# A nanobody against a CopC family protein

The starting design is a 122-residue nanobody whose three binding loops, CDR1, CDR2 and CDR3, lie across a patch of loops and strands on its target, a copper resistance CopC family protein from a candidate division NC10 bacterium.

Target sequence: MSPRALRLALAVAAGIIWACETGIPPAQGHAIILESEPRQDATVATPKRLVLRFNSRLEKPLCSVQLVGGPRQRPVALLRPEADAAPDTLAYPLPPLEPGSYKVRWKVMAADGHVTEGAVPFTVTGAAPAQK

Starting binder sequence: QVQLVESGGGSVQPGESLRLSCQASGRITSLYIMAWYRQAPGKQRELVARIALDGRTYYGDSAWGRFTISRDNTRNTVYLQMTSLNVEDTAVYYCNGIRAVRGDWLTLLDYWGRGTQVTVSS

Structure prediction before any mutation:
């Protein structure tokens, strides 16, 4: 359980902290990440999908997601995003990932044109032997 | 390398309508977002309307209900139909286009026209 009620990485905390502190929604147009799969700082065995859900509609052609990690800390090529994801959601099927630390970097544009970016770290535990 | 050229500005009386046009020229391959901004004397530039490549629109507070943005993707032209104009709409109106450049990370390039004056006075 996260000791903080907030579920998001500190990298985007300014918008989230502002909204929580004031008790009002964040500035219109700022996309704040609401949840991710894998979750921030999670340890997972065989993640099948990368899912990022935001609090607003995204201009998806102007959004970018990168995955870096594994034993050599290299970029992982993501497949095409899932076309049927909701307007507030970016989703990608994942290739098999080697055990190690990973970081999702994301940059998104909300419907009103504001650009926000952040990261979601997670860890992949020992992959099943080749028998998968 | 993108040039945006606005036209259609002018002087009108309150309650009248104007239609602004913005044509992209030069070597344009694609502009994912096109928009109109405006700047009145002594004020910050503000978003009037945006239109995505797929036709989806977003309107700023000042334009809601009175202005309509549209685009012709074949000619990379965007229009702003303004109705029920009032003195507060007096401003220089700027066309904006956004292109995505993908390298090791996504870079967004903004292109701006020189603006067209709209003056609403009785």
């Amino acid at each position: 359980m996260s000791p903080r009620a907030l579920r998001l990485a500190l990298a985007v905390a300014a918008g989230i902290i502002w909204a929580c502190e004031t008790g009002i929604p964040p500035a219109q147009g700022h996309a704040i990440i609401l949840e991710s799969e894998p979750r921030q700082d999670a340890t997972v065995a065989t993640p099948k999908r990368l899912v990022l859900r935001f609090n607003s509609r995204l201009e998806k052609p102007l959004c970018s997601v990168q995955l870096v990690g594994g034993p050599r800390q290299r970029p992982v090529a993501l497949l095409r995003p899932e076309a049927d994801a909701a307007p507030d959601t970016l989703a990608y099927p994942l290739p098999p990932l080697e055990p190690g630390s990973y970081k999702v970097r994301w940059k998104v544009m909300a419907a009103d044109g504001h650009v926000t970016e952040g990261a979601v770290p997670f860890t992949v535990t020992g992959a099943a032997p080749a028998q998968k | 390398q993108v040039q945006l050229v606005e036209s259609g500005g002018g002087s009108v009386q309150p309650g009248e309508s104007l239609r602004l046009s913005c044509q992209a020229s030069g070597r344009i391959t694609s502009l994912y977002i096109m928009a109109w901004y405006r700047q009145a004397p002594g004020k910050q530039r503000e978003l009037v309307a945006r239109i995505a490549l797929d036709g989806r629109t977003y309107y700023g507070d000042s334009a809601w209900g009175r202005f309509t943005i549209s685009r012709d993707n074949t000619r990379n032209t965007v229009y702003l139909q303004m109705t029920s104009l009032n003195v507060e709409d007096t401003a220089v109106y700027y066309c904006n286009g956004i292109r995505a450049v993908r390298g090791d990370w996504l870079t967004l390039l903004d292109y701006w026209g020189r603006g067209t004056q709209v003056t609403v006075s009785s």

Numbering runs sequentially along each chain and follows no antibody scheme. In CDR1, binder Y32 and I33 rest on target L62. In CDR2, binder R50 and Y58 meet target A111 and D112. In CDR3, binder W105 lies across the target strands that carry S64 and K107.

Every structure and outcome here comes from computational prediction, and none is measured. Each variant makes one or more swaps in the baseline, the best design so far.

## CDR2 at target A111 and D112

Binder R50 hydrogen-bonds to the backbone of target A111 and leans on target D112. Is R to Q at position 50 positive, negative or null for affinity?

Negative, the prediction says, and the baseline stays. The variant cannot be placed reliably on the target. Glutamine is shorter and uncharged, so it may be unable to hold this loop as arginine does.

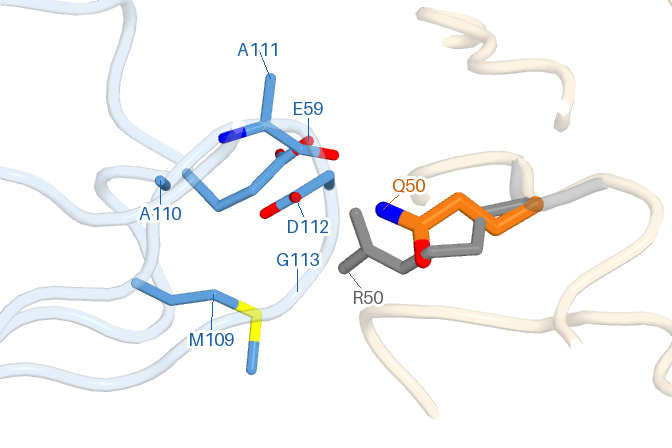
R to Q at position 50, laid onto the baseline pose, with the old side chain gray, the new one orange and target residues, including A111 and D112, blue. Each close-up shows one of several predicted models, with close polar atoms joined by dashes; the discussion ignores those that don't recur across predictions.

Binder Y58 rests against target A111 and D112. Does Y to F at position 58 leave binding intact?

Yes, predicted binding is essentially untouched, and the baseline keeps its tyrosine. F58 still lies against target D112, which suggests that the ring matters more than the hydroxyl at this stage.

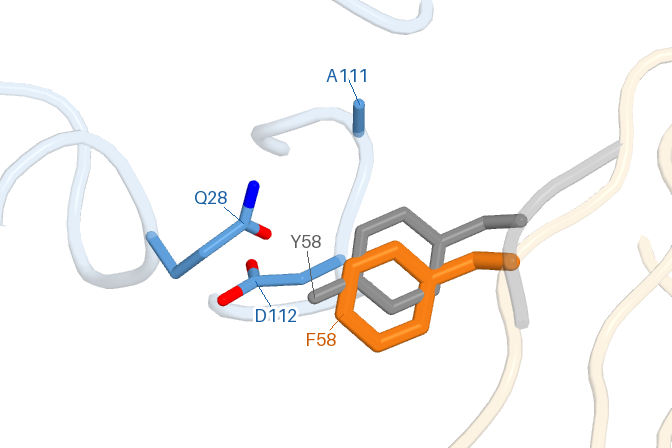
Y to F at position 58, with target Q28, A111 and D112.

Is R to T at position 50, which replaces the arginine bonded to target A111, worth pursuing for binding?

No, it is predicted to bind worse and is set aside. No dependable placement emerges. Threonine can form hydrogen bonds, but it is probably too short to reach the target backbone.

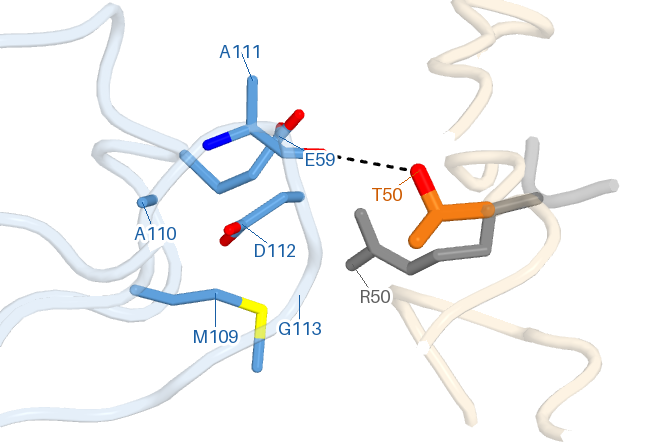
R to T at position 50, with target E59 and M109 through G113.

## Around the target stretch from R57 to S64

Binder L106 sits against target L62, C63 and S64 and makes a backbone hydrogen bond to target K107. Should L to V at position 106 be avoided?

No, it boosts predicted binding and joins the baseline. V106 keeps the bond to target K107 and adds a backbone hydrogen bond to target S64, although the leucine's packing is gone and binder R102 loses its bond to target C63. The smaller, beta-branched valine may help CDR3 line up with the target strand.

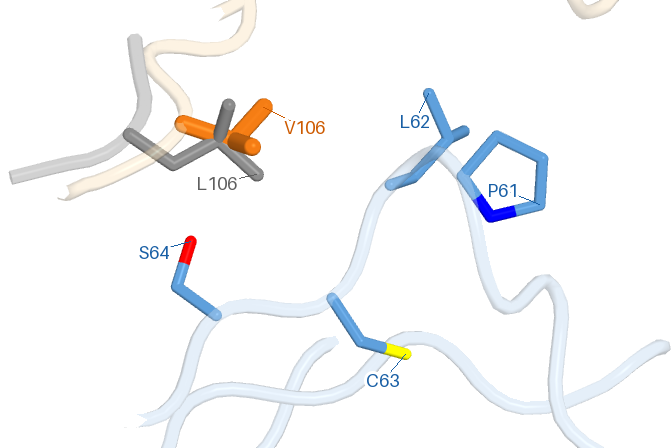
L to V at position 106, with target P61 through S64.

Binder A100 only grazes target L62. Is it true that, with A to S at position 100, the binder no longer binds as well as the baseline?

True, it is computed to bind less well, so alanine stays. S100 brushes target P61 and L62, binder Y32 gains a hydrogen bond to target E59, and binder V106 settles against target S64. These added contacts do not explain the loss, though a hydroxyl may be poorly suited to the nonpolar proline and leucine.

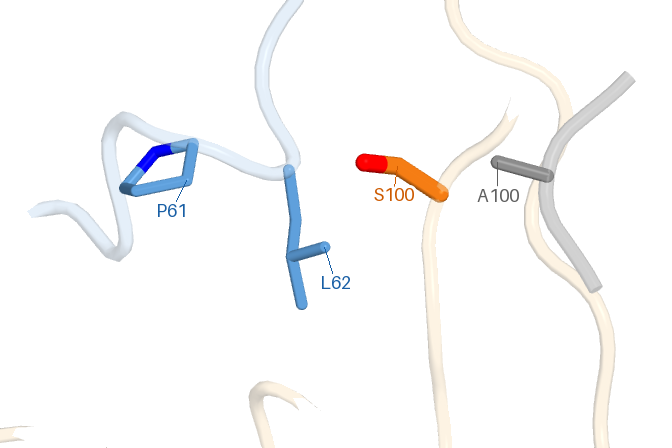
A to S at position 100, with target P61 and L62.

Binder R56 forms a salt bridge with target E59 but also sits near the positive target R57, while binder A100 skims target L62. Are R to Y at position 56 and A to G at position 100, together, positive, negative or null for affinity?

Positive, by prediction, and both enter the baseline. Y56 lies against target R57, binder D54 gains a salt bridge to that same arginine, and G100 still only skims target L62. Replacing a repelling charge with an aromatic ring is a plausible reason, but neither swap is tested alone.

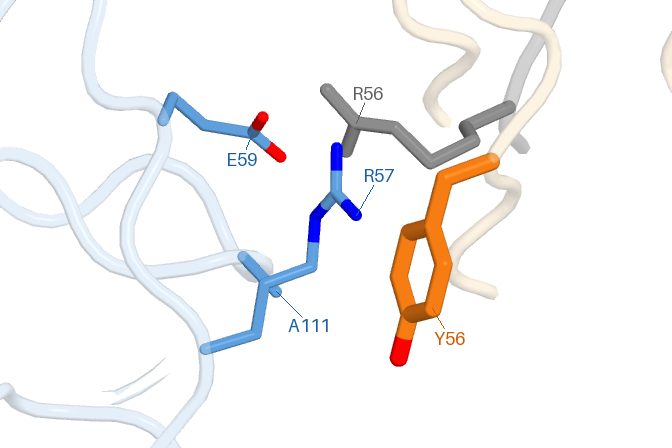
R to Y at position 56, with target R57, E59 and A111.

Binder Y32 now covers target E59, P61 and L62, and binder D54 pairs with target R57. Do Y to R at position 32 and D to L at position 54 leave binding intact?

No, they severely impair predicted binding, and neither is kept. The variant's position on the target is uncertain. Leucine cannot form the salt bridge and arginine lacks tyrosine's ring, so either swap or both could be responsible.

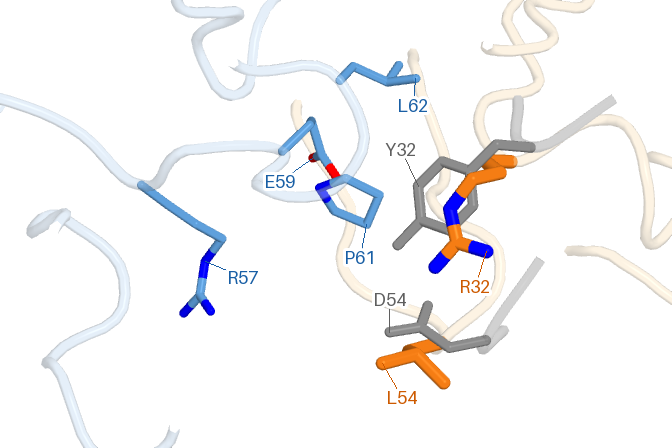
Y to R at position 32 and D to L at position 54, with target R57, E59, P61 and L62.

Binder R99 makes only glancing contact with target L62. Is R to I at position 99 worth pursuing?

No, it is expected to bind far worse, and the baseline stands. The modelling yields no trustworthy complex. So faint a contact does not explain so large a loss, and R99 may instead help shape CDR3.

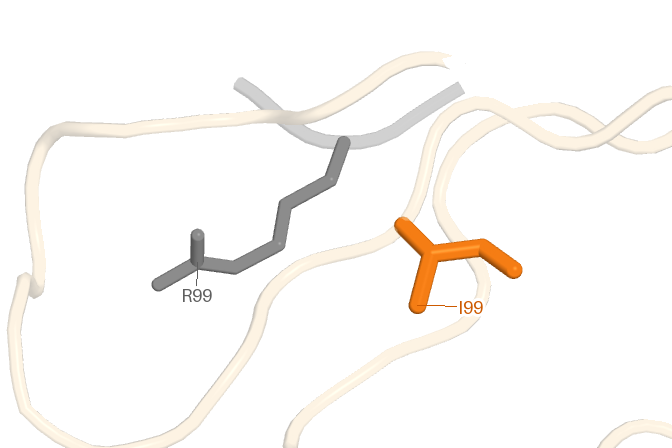
R to I at position 99, laid onto the baseline pose, with no target residue close enough to draw.

## Binder positions 33 and 50

Binder I33 touches target E59, while binder R50 bonds to the backbone of target A111 and now rests on target D112 and G113. Should I to E at position 33 with R to T at position 50 be avoided?

Yes, predicted binding drops sharply, and the pair is discarded. No reliable arrangement is found. The threonine is already unfavorable alone in the starting design, and a glutamate beside target E59 may add repulsion.

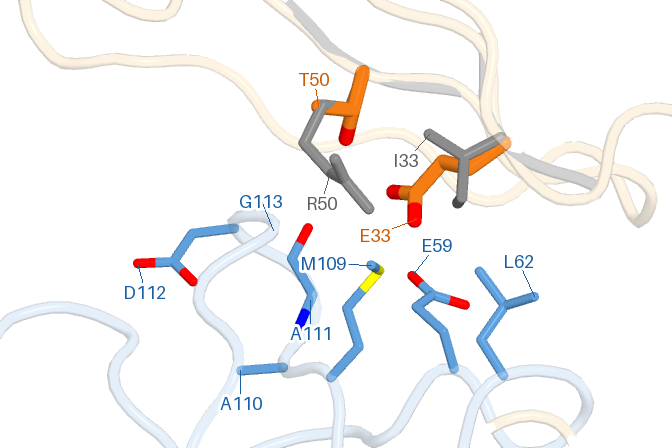
I to E at position 33 and R to T at position 50, laid onto the baseline pose, with target residues including E59, L62, A111 and D112.

With R to Y at position 50, a ring replaces the arginine that meets target A111, D112 and G113. Is it true that this variant falls short of the baseline?

True, it is modelled to bind far less well, so arginine stays. Its placement is also unresolved. Since glutamine, threonine and tyrosine all lose ground, the site probably calls for arginine's combination of reach, hydrogen bonding and positive charge near target D112.

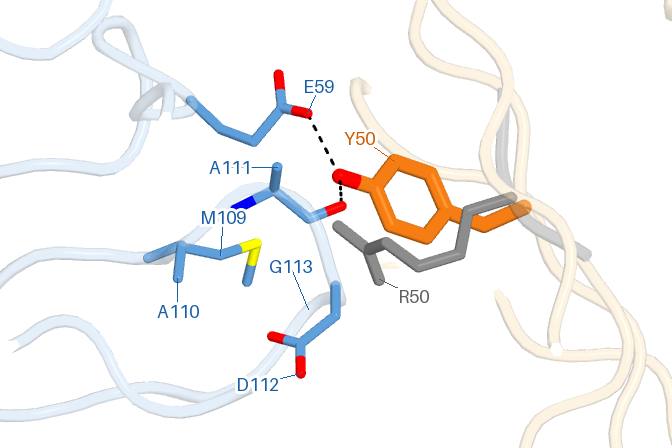
R to Y at position 50, with target E59 and M109 through G113.

## The CDR3 tip and binder position 56

By now binder R102 has no consistent partner on the target, and binder D104 only brushes target S64, V65 and Q66. How do R to G at position 102 and D to N at position 104 rate for affinity: positive, negative or null?

Positive, as computed, and both are carried forward. G102 likewise has no regular partner, and N104 brushes the same residues, so the contacts do not explain the gain. Glycine and asparagine both suit tight turns and may ease the loop's shape, but their contributions cannot be separated.

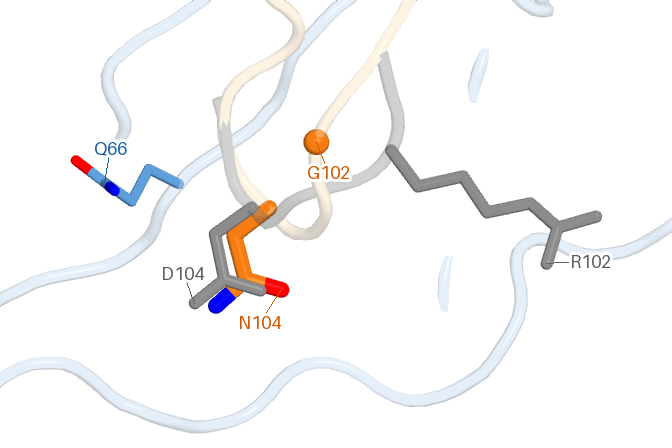
R to G at position 102 and D to N at position 104, with the old binder laid onto the new pose beside target Q66.

Binder Y56 leans on target R57, and binder V106 makes a backbone hydrogen bond to target S64. Does binding stay intact with Y to T at position 56 and V to A at position 106?

No, predicted binding is greatly impaired, and the baseline is unchanged. The variant finds no convincing fit. Threonine offers the target arginine less surface, and alanine favors a strand shape less than valine does, so both may contribute.

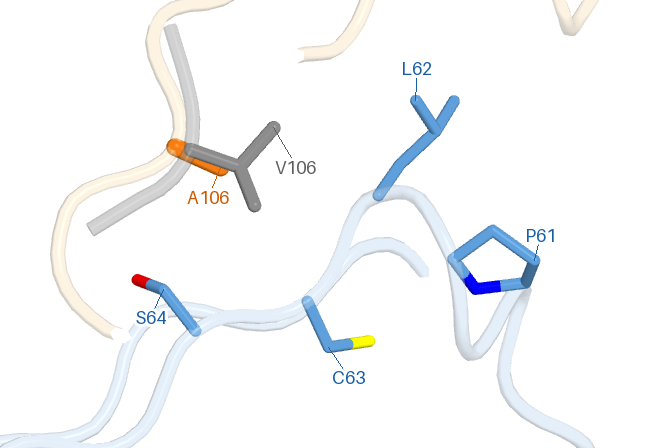
V to A at position 106, with target P61 through S64.

## CDR1 and binder position 58

Binder Y32 lies over target E59, P61 and L62. Binder Y58 touches target Q28, A111 and D112, now with a hydrogen bond to Q28. Is Y to T at position 32 with Y to G at position 58 worth pursuing?

No, it is predicted to bind worse and is dropped. T32 still reaches target P61 and L62, but G58 makes no lasting contact. Binder R50 gains a bond to the backbone of target D112 while leaving target G113, binder Y56 picks up target A111, and binder I98 loses target L62. The new contacts apparently cannot make up for the missing rings.

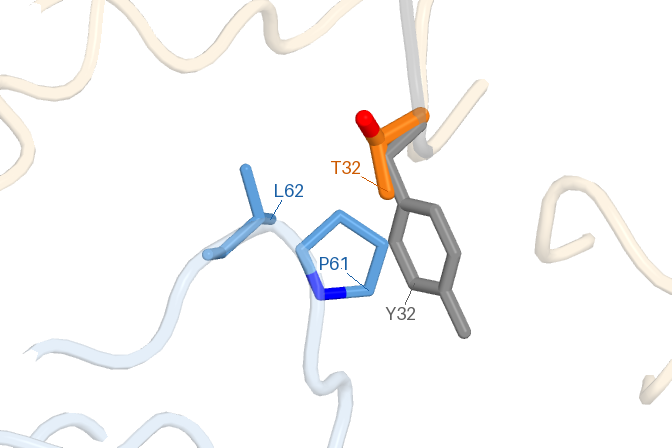
Y to T at position 32, with the old binder laid onto the new pose beside target P61 and L62.

Binder I33 sits against target E59 and L62. Should I to K at position 33 be avoided?

Yes, computed binding falls steeply, and isoleucine stays. K33 forms a salt bridge with target E59 and a hydrogen bond to the backbone of target A111, but no longer rests on target L62. Binder R50 loses its own bond to target A111, and binder Y32 loses its packing against target E59. The lysine seems to compete with its neighbors for partners, so an attractive new salt bridge can cost more than it brings.

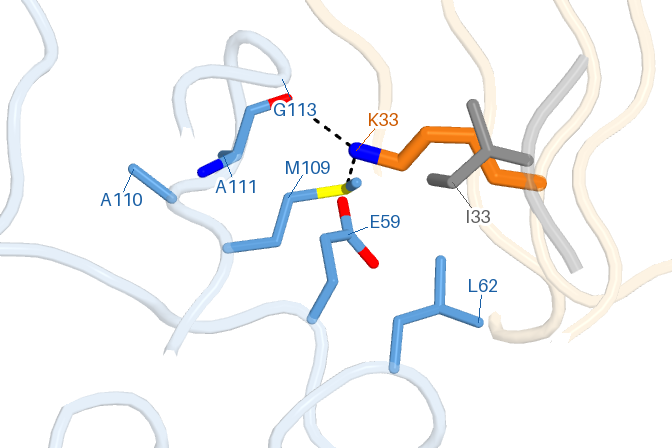
I to K at position 33, with target residues including E59, L62 and A111.

Y to W at position 32 changes the ring over target E59, P61 and L62, and Y to N at position 58 removes the one at target Q28, A111 and D112. Is it true that, with both, the binder no longer matches the baseline?

True, it is predicted to bind far less well, and both tyrosines stay. Neither W32 nor N58 keeps a stable hold on the target, and binder I98 again loses target L62. Tryptophan may be too bulky and asparagine too small, though neither is tested alone.

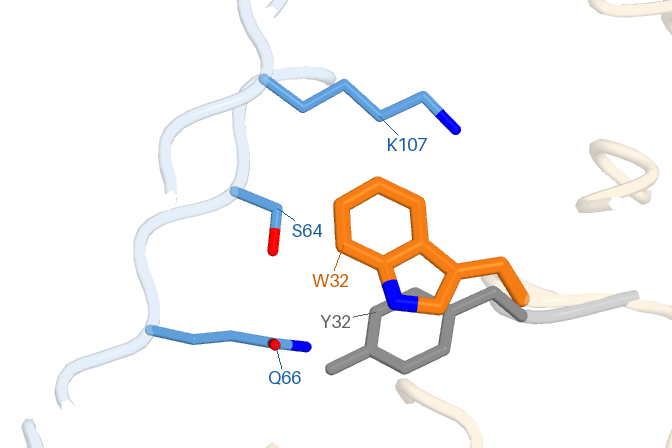
Y to W at position 32, with the old binder laid onto the new pose and target S64, Q66 and K107 drawn.

## The whole interface

The best design carries R to Y at position 56, A to G at position 100, R to G at position 102, D to N at position 104 and L to V at position 106. It is predicted to bind far better than the starting design, and its interface is modelled with confidence.

Final binder sequence: QVQLVESGGGSVQPGESLRLSCQASGRITSLYIMAWYRQAPGKQRELVARIALDGYTYYGDSAWGRFTISRDNTRNTVYLQMTSLNVEDTAVYYCNGIRGVGGNWVTLLDYWGRGTQVTVSS

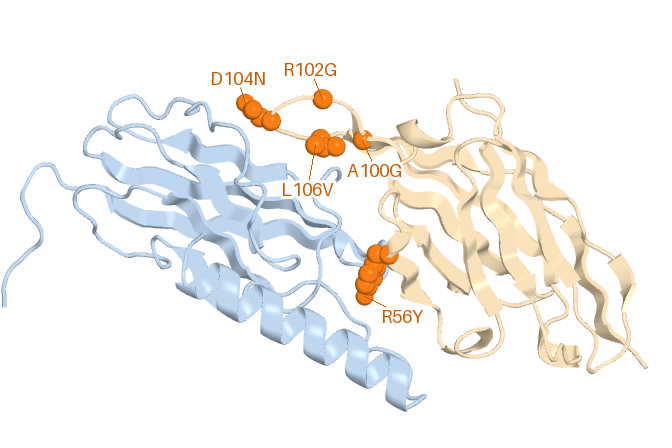
The final complex, with the target pale blue, the binder pale orange and the side chains that differ from the start as orange spheres.

What does this target want from a binder?

At target A111 and D112, the predictions favor arginine at binder position 50 and an aromatic ring at 58, where phenylalanine does about as well as tyrosine in the starting design. Beside target R57, they favor aspartate at binder position 54 and tyrosine at 56, although that evidence comes from paired swaps.

Around target L62, they favor the aromatic and aliphatic cover of binder Y32, I33, I98 and L108. On the target strands, binder W105, which is never varied, supplies broad packing, while a compact valine at 106 accompanies a backbone bond to target S64. Elsewhere in CDR3, they favor keeping R99 despite its slight contact, along with G100, G102 and N104, each of which arrives in a paired swap.

The predictions argue against replacing binder R50, putting a charge at position 33 or serine at 100, and trading away the tyrosines at 32 and 58 together. They also disfavor shrinking positions 56 and 106 together, and adding a polar contact that displaces one already in place.